Student: The target is an ACB domain-containing protein: MPSAEFEEKAKAVSNLKTRPDDDALLKLYGLYKQATVGDNNTDKPGMFDLKGKYKWQAWKDLEGTSQEDAEQQYIAFATELIEKDN

The starting nanobody, numbered sequentially along its chain, is: QVQLVESGGGLVQAGGSLRLSCAASGFTSSISSMAWFRRAPGKEREFVAAIRWRSDISFYTDSVKGRFTISRDHAKNTVSLQMNSLRPEDTAVYYCAAYDGAKDLDSDSEIIYWGQGTRVTVSA

Here is the predicted structure of the unmutated complex.
């Protein structure tokens, strides 16, 4: 179950003044899914769905990371982004 | 209007290499990704590789991982596919595609522009 700090960071990072780049957004997405769901056991997205493929892979790359570790990594990375968003 | 022209196809023996290139014209700031697809004789088109246009994020179909490399050159508005360790099952017409209209990961829709294709034949 995600912590209050995890949920707080998720809300804060969705309200940043400057939109994070694609690499950061995919990292946030993957860690969020790994923390809340665990390993990615979903089917690959459709042939033409490139955005889905990038998101799917960002989550799949975290396979084997515990939900607790993914939560901590999410919090650390989100905090970094929030602190840089003056 | 985006127009795509592929080049670099040809006949090569198994184990050989080819480099495909795709020159884009009419490229807009809304292009999000470039990709390669292929269609083997008598088969449906299948995905090969894709790359985000403004980052190094890429994705490959499993059968080509470790053998094919997608890359882009912003100065020339080109995307390339380096194909190493080619196998007869890689024989296909290779199509370049450009994805337009969805710069961020959450956008609603994208328009896909297609090239005419370049033929790759890998002999045993």
């Amino acid at each position: 179950m995600p912590s209050a700090e995890f949920e707080e960071k998720a809300k804060a990072v969705s309200n940043l003044k400057t939109r994070p780049d694609d690499d950061a957004l995919l990292k946030l997405y993957g860690l969020y899914k790994q923390a809340t769901v665990g390993d990615n056991n979903t089917d690959k997205p459709g042939m033409f769905d490139l955005k889905g493929k990038y998101k799917w892979q960002a989550w799949k790359d975290l396979e084997g990371t515990s939900q607790e570790d993914a939560e901590q990594q999410y919090i650390a990375f989100a905090t970094e982004l929030i602190e840089k968003d003056n | 209007q985006v127009q795509l022209v592929e080049s670099g196809g040809g006949l090569v023996q198994a184990g050989g290499s080819l480099r495909l290139s795709c020159a884009a014209s009419g490229f807009t700031s809304s292009i999000s990704s470039m990709a390669w697809f292929r269609r083997a004789p008598g088969k449906e088109r299948e995905f090969v590789a894709a790359i985000r246009w403004r980052s190094d994020i890429s994705f490959y179909t499993d059968s080509v991982k470790g053998r094919f490399t997608i890359s882009r050159d912003h100065a020339k508005n080109t995307v390339s596919l380096q194909m190493n360790s080619l196998r007869p099952e890689d024989t296909a017409v290779y199509y370049c595609a450009a994805y337009d209209g969805a710069k961020d990961l959450d956008s609603d829709s994208e328009i896909i522009y297609w090239g005419q294709g370049t033929r790759v034949t890998v002999s045993a």

Tutor: Every structure and outcome here is a computed prediction, not a laboratory measurement.

Student: The first step is F59Y+Y99L. In the binder's CDR2, F59 lies against target K53, Y54 and Q57. In CDR3, Y99 touches target F48 and L50 and hydrogen-bonds to the F48 backbone. Would this variant bind less well?

Tutor: Yes, far less well in the prediction, so the starting sequence remains the working design. No reliable pose emerges, and neither substitution can be blamed alone.

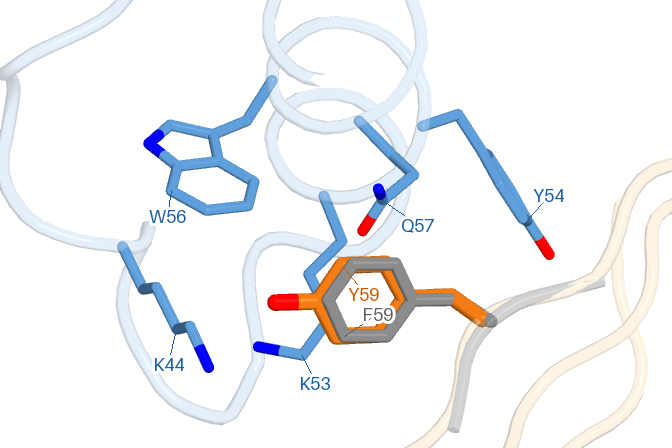
F59Y is shown with target K53, Y54 and Q57, with the old side chain gray, the new one orange and target residues blue. Only one of the repeated predictions is pictured each time, with dashes for its possible hydrogen bonds; the text counts only contacts that most of the models share.

Student: With F59I alone, beside those same three target residues, should we expect improvement?

Tutor: Yes, improvement is expected, and this becomes the working design. I59 keeps all three contacts, while binder I51 and R52 gain backbone hydrogen bonds to target Y54. A smaller hydrophobic side chain may let CDR2 settle closer.

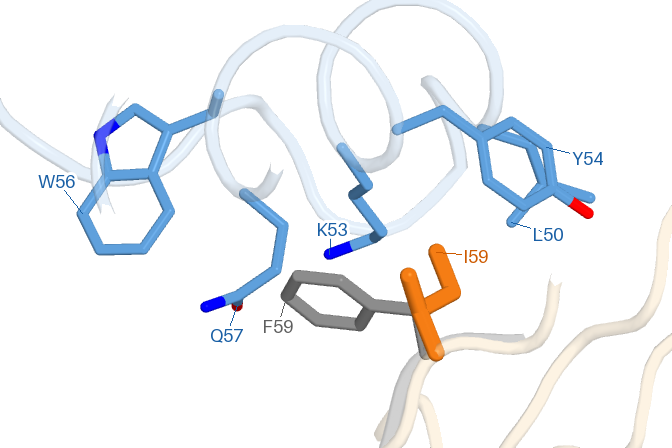
F59I is shown with target K53, Y54 and Q57.

Student: Binder R52 forms a salt bridge with target D22 and contacts Y54, while S109 in CDR3 has no steady partner. Does R52L+S109E weaken the hold?

Tutor: No, the predicted hold becomes firmer, and both substitutions carry forward. L52 gives up the salt bridge but keeps its packing and backbone bond with target Y54, and E109 has no steady contact. Leucine may suit that aromatic neighbor, but the two effects cannot be separated.

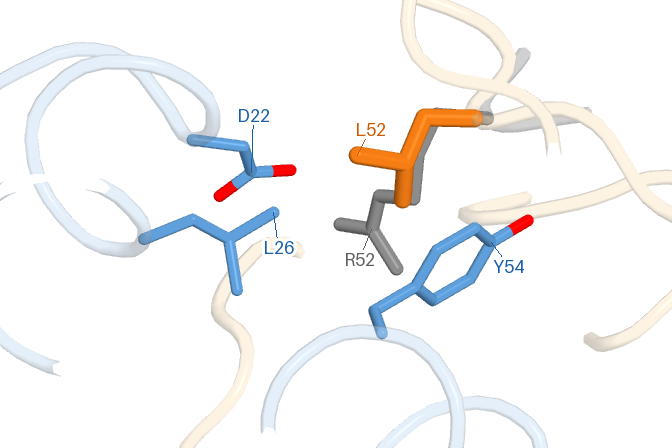
R52L is shown with target D22, L26 and Y54.

Student: E110 in CDR3 rests against target K51 and pairs with its charge. Would E110Q bind less well?

Tutor: No, it is predicted to bind about as well, and the working design stays. Q110 has no lasting contact, which suggests that the salt bridge contributes little overall.

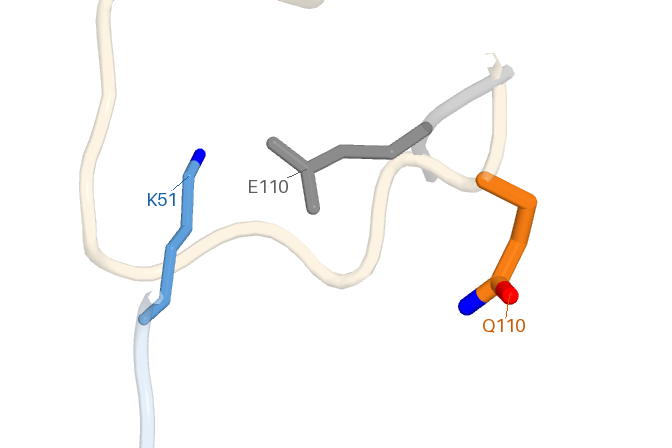
E110Q is shown with target K51.

Student: I57 in CDR2 touches target D23, L26 and Y54. Should we expect a gain from I57T?

Tutor: No, expect no meaningful change, so I57 stays. Threonine keeps target Y54 and loses L26, while both it and binder S55 hydrogen-bond to target D23. The polar contacts may offset the lost packing.

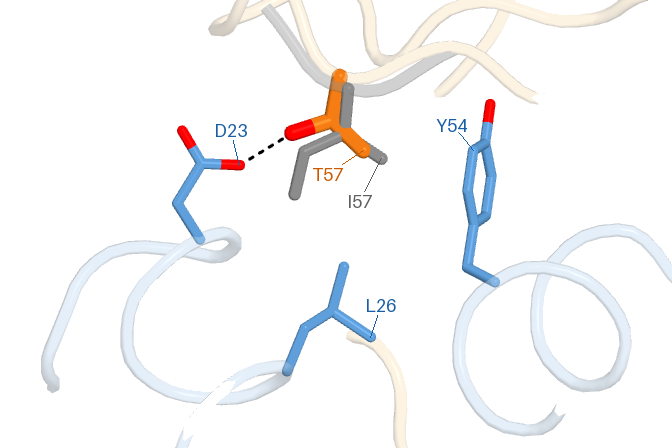
I57T is shown with target D23, L26 and Y54.

Student: Binder I51 has a backbone bond to target Y54, and binder Y99 bonds to target F48 and touches L50. Does I51M+Y99W loosen the hold?

Tutor: Yes, the modelled hold is reduced, and the pair is dropped. M51 keeps its backbone bond. W99 still touches target L50 but loses the bond to F48, so the missing tyrosine hydroxyl is a plausible cause, though M51 could contribute.

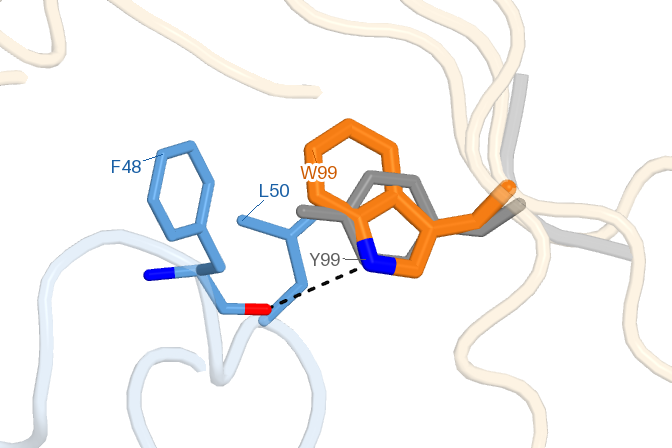
Y99W is shown with target F48 and L50.

Student: In CDR3, L105 touches target L26, and S107 makes a backbone hydrogen bond to target K51. Would L105D+S107M bind less well?

Tutor: No, predicted binding is about the same, and neither is kept. D105 forms a salt bridge with target K51, and M107 lies against that lysine. However, binder D104 loses its links to target R19 and K51, and binder D106 its salt bridge to target K55. The loop seems to trade one set of contacts for another.

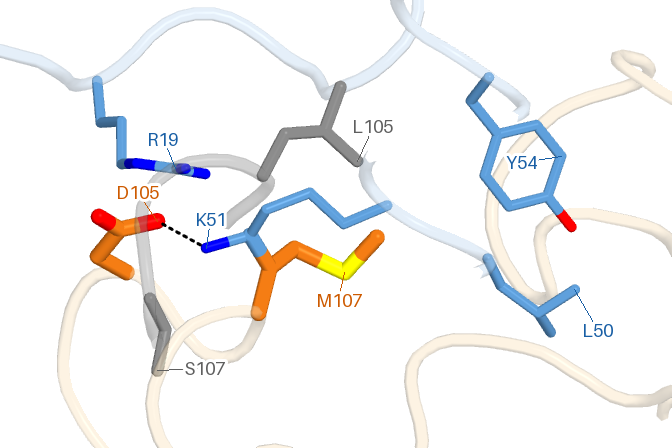
L105D+S107M is shown with target R19, L50, K51 and Y54, with the old binder laid onto the new pose.

Student: S33 in CDR1 hydrogen-bonds to target Y54, and binder E110 pairs with target K51. Should S33L+E110Y improve the binder?

Tutor: No, expect a decline, so the working design stands. L33 touches target L50 instead, and Y110 only grazes target F48 and D49. Binder A50 shifts from target L50 to Y54, binder I59 loses target Q57, and binder S107 loses its backbone bond to target K51. Added bulk at either position may disturb the fit.

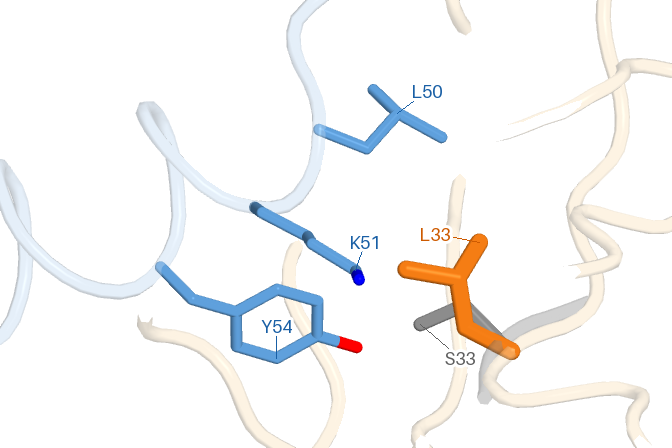
S33L is shown with target L50, K51 and Y54.

Student: Binder I59 sits against target K53, Y54 and Q57. Does I59E reduce the hold?

Tutor: Yes, the predicted hold falls sharply, and I59 stays. There is no trustworthy pose to inspect. Despite the nearby lysine, this spot probably needs nonpolar packing, and burying a carboxylate is costly.

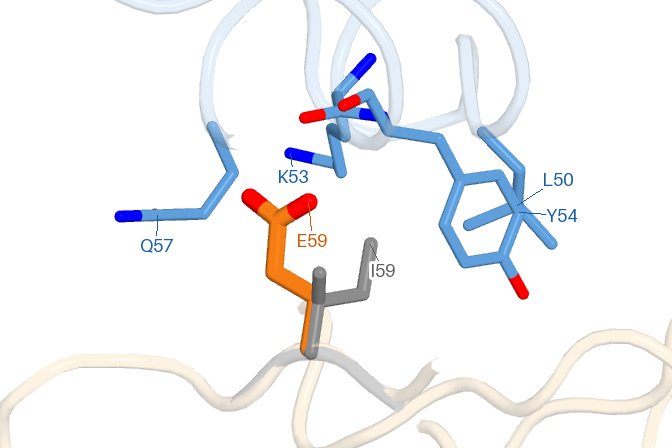
I59E is shown with target K53, Y54 and Q57, with the variant laid onto the earlier design's pose.

Student: Neither S30 in CDR1 nor W53 in CDR2 steadily touches the target. Would S30K+W53R bind less well?

Tutor: Yes, it is predicted to bind less well and is set aside. Neither new residue finds a partner. Binder S55 gains a bond to target D23 and binder S107 loses one to target K51, but the contacts do not clearly explain the decline.

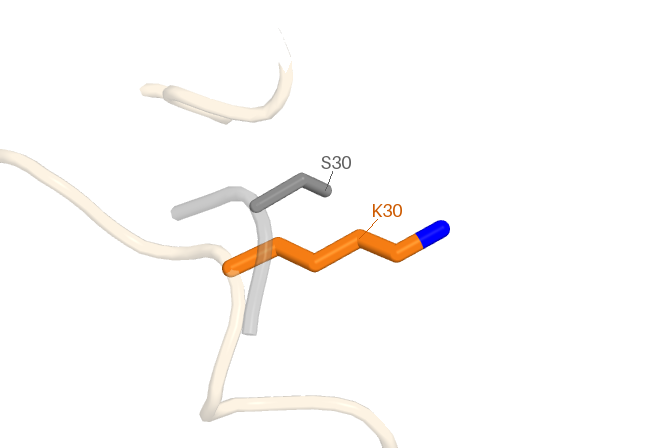
S30K is shown, with no target residue close enough to draw.

Student: Binder I51 meets target Y54 through a backbone hydrogen bond. Should we expect I51V to help?

Tutor: No, expect little change, and I51 remains. Valine keeps the bond, as methionine does, presumably because it depends little on the side chain.

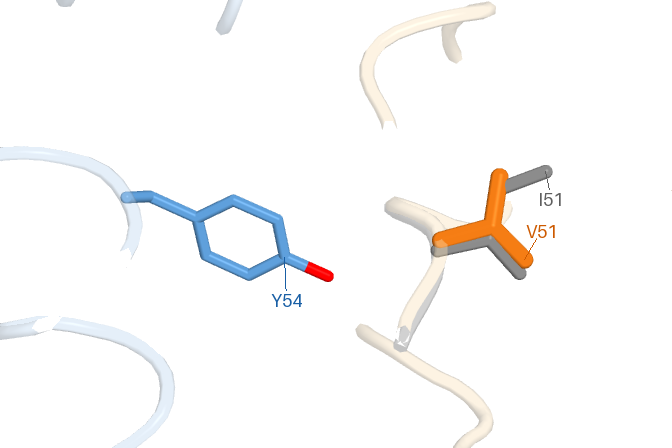
I51V is shown with target Y54.

Student: Binder L52 packs against and bonds to target Y54, while binder Y99 engages target F48 and L50. Does L52A+Y99L weaken the hold?

Tutor: Yes, the computed hold is much weaker, and both are discarded. A52 retains the Y54 contacts, while L99 touches target L50 without bonding to F48. Every variant replacing Y99 fares worse, which points toward its hydroxyl and ring, though each also carries another substitution.

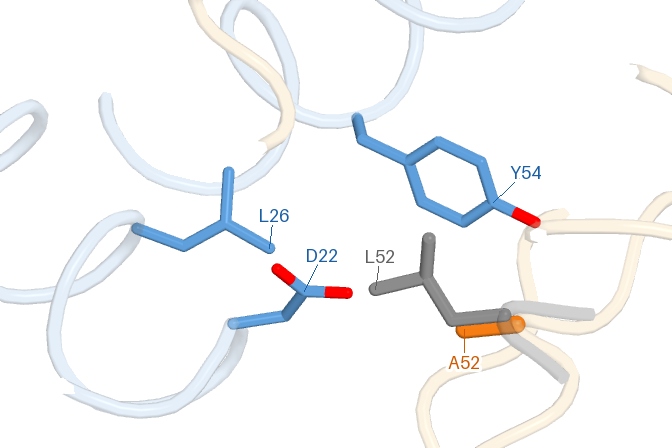
L52A is shown with target D22, L26 and Y54.

Student: Binder I57 lies against target D23, L26 and Y54. Would I57L bind less well?

Tutor: Yes, less well by prediction, so I57 is retained. Leucine keeps only Y54, although binder S55 gains a bond to target D23. Isoleucine and threonine both branch next to the backbone and both reach D23, so that shape may fit better.

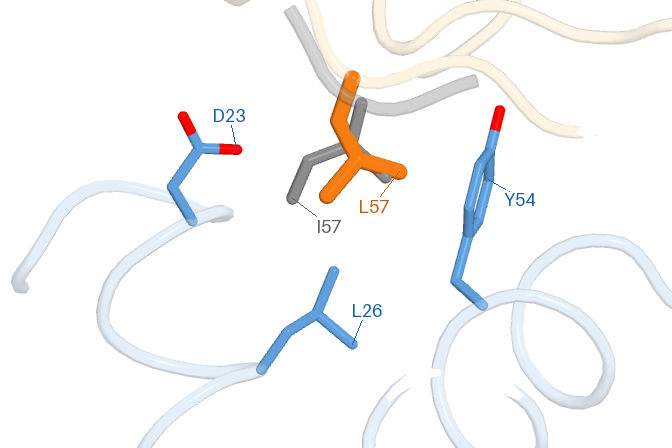
I57L is shown with target D23, L26 and Y54.

Student: D100 in CDR3 has no steady target contact. Should D100E bring an improvement?

Tutor: No, expect no real change, and D100 stays. E100 also lacks a partner. Binder D104 loses its salt bridge to target R19, apparently at little cost.

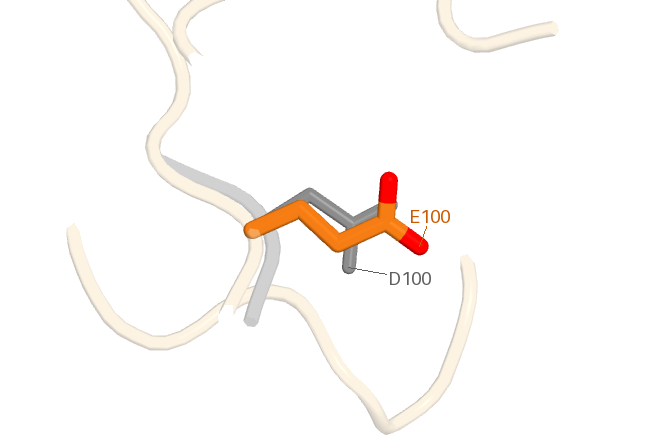
D100E is shown, with no target residue near enough to draw.

Student: Does I59D, at the binder position touching target K53, Y54 and Q57, reduce the hold?

Tutor: Yes, the predicted hold is greatly reduced, and the working design keeps I59. As with glutamate, no dependable pose appears, strengthening the inference that negative charge is unwelcome here.

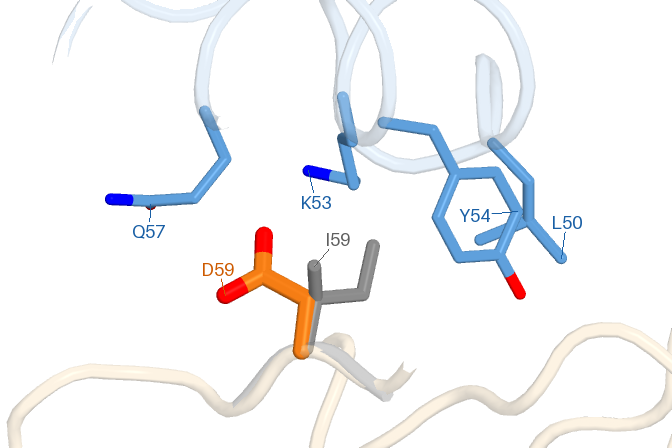
I59D is shown with target K53, Y54 and Q57, with the variant laid onto the earlier design's pose.

Student: Binder L105 rests on target L26. Would L105F bind less well?

Tutor: No, modelled binding is about equal, and L105 remains. F105 leaves L26 and merely brushes target K51. Together with the aspartate variant, this suggests a fairly tolerant position.

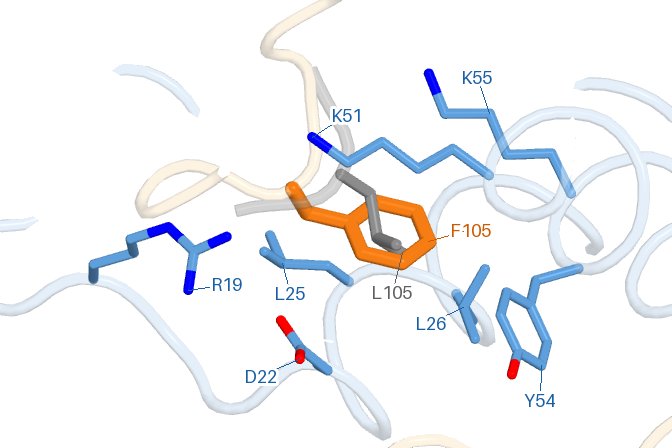
L105F is shown with target residues including L26, K51 and Y54.

Student: G101 in CDR3 makes no lasting contact with the target. If we introduce G101F, should we expect improvement?

Tutor: Yes, improvement is expected, and it joins the working design. F101 packs against target L50, K51 and Y54 and makes a backbone hydrogen bond to K51. Binder L105 also gains contacts with target D22, K51 and Y54. The ring probably fills space that glycine leaves empty and helps seat the loop.

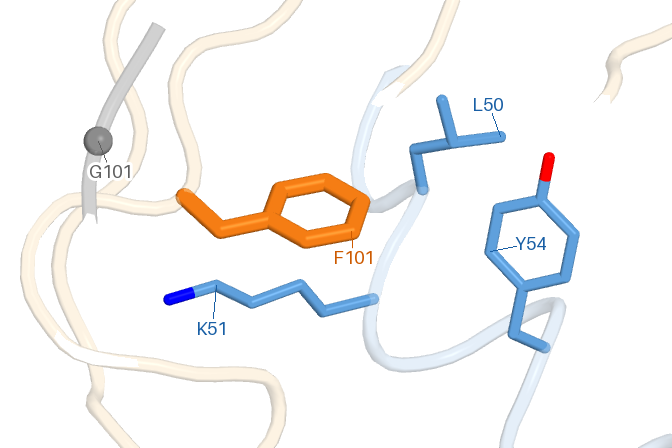
G101F is shown with target L50, K51 and Y54, with the old binder laid onto the new pose.

Student: With binder F101 against target L50, K51 and Y54, does F101W loosen the hold?

Tutor: No, the predicted hold is essentially unaffected, and F101 stays. W101 still touches target K51 and Y54 but loses L50, and binder positions 101, 104 and 107 each lose a hydrogen bond to K51. The larger ring may compensate, but offers no clear gain.

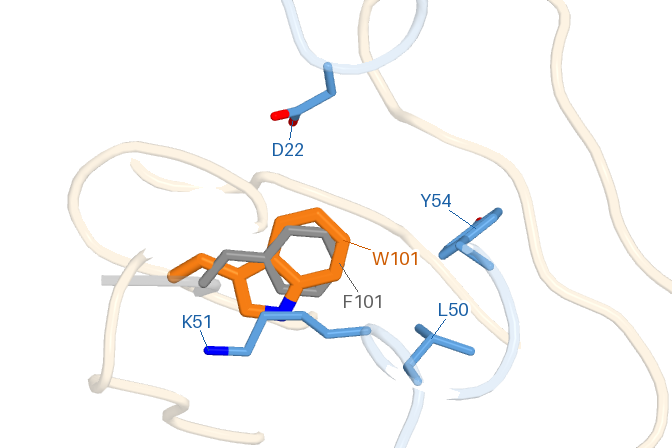
F101W is shown with target D22, L50, K51 and Y54.

Student: Which design is best overall?

Tutor: The one carrying R52L+F59I+G101F+S109E, which has a confidently modelled interface and is predicted to bind far better than the start: QVQLVESGGGLVQAGGSLRLSCAASGFTSSISSMAWFRRAPGKEREFVAAILWRSDISIYTDSVKGRFTISRDHAKNTVSLQMNSLRPEDTAVYYCAAYDFAKDLDSDEEIIYWGQGTRVTVSA

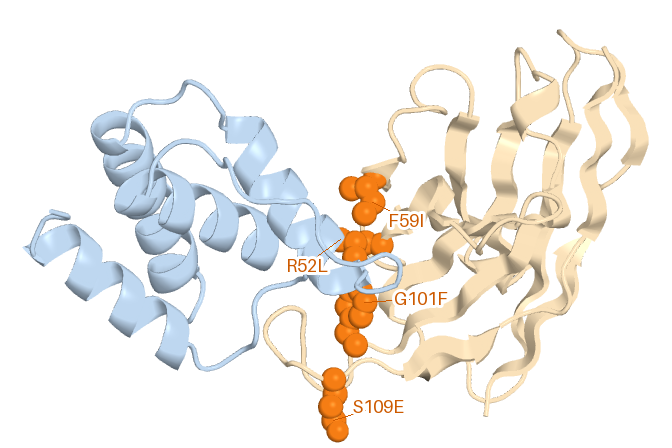
The final complex is shown with the target pale blue, the binder pale orange and side chains that differ from the start as orange spheres.

Student: What does this target want from a binder?

Tutor: The predictions favor nonpolar packing around target L50, K51 and Y54, with a compact hydrophobic isoleucine at binder position 59 and an aromatic ring at 101. Isoleucine or threonine suits 57. Leucine at 52 and glutamate at 109 are favored together, with their separate contributions unknown.

They also favor keeping binder Y99 and S33, which hydrogen-bond to target F48 and Y54 respectively, though that evidence comes from paired substitutions. Framework residues F37, F47 and W114 cover the target's M47, F48 and L50 patch, but no step tests them.

They disfavor acidic residues at binder position 59 strongly, and leucine at 57 as well. Individual salt bridges to target D22, R19 and K51 appear dispensable, so close hydrophobic fit looks more valuable here than charge pairing.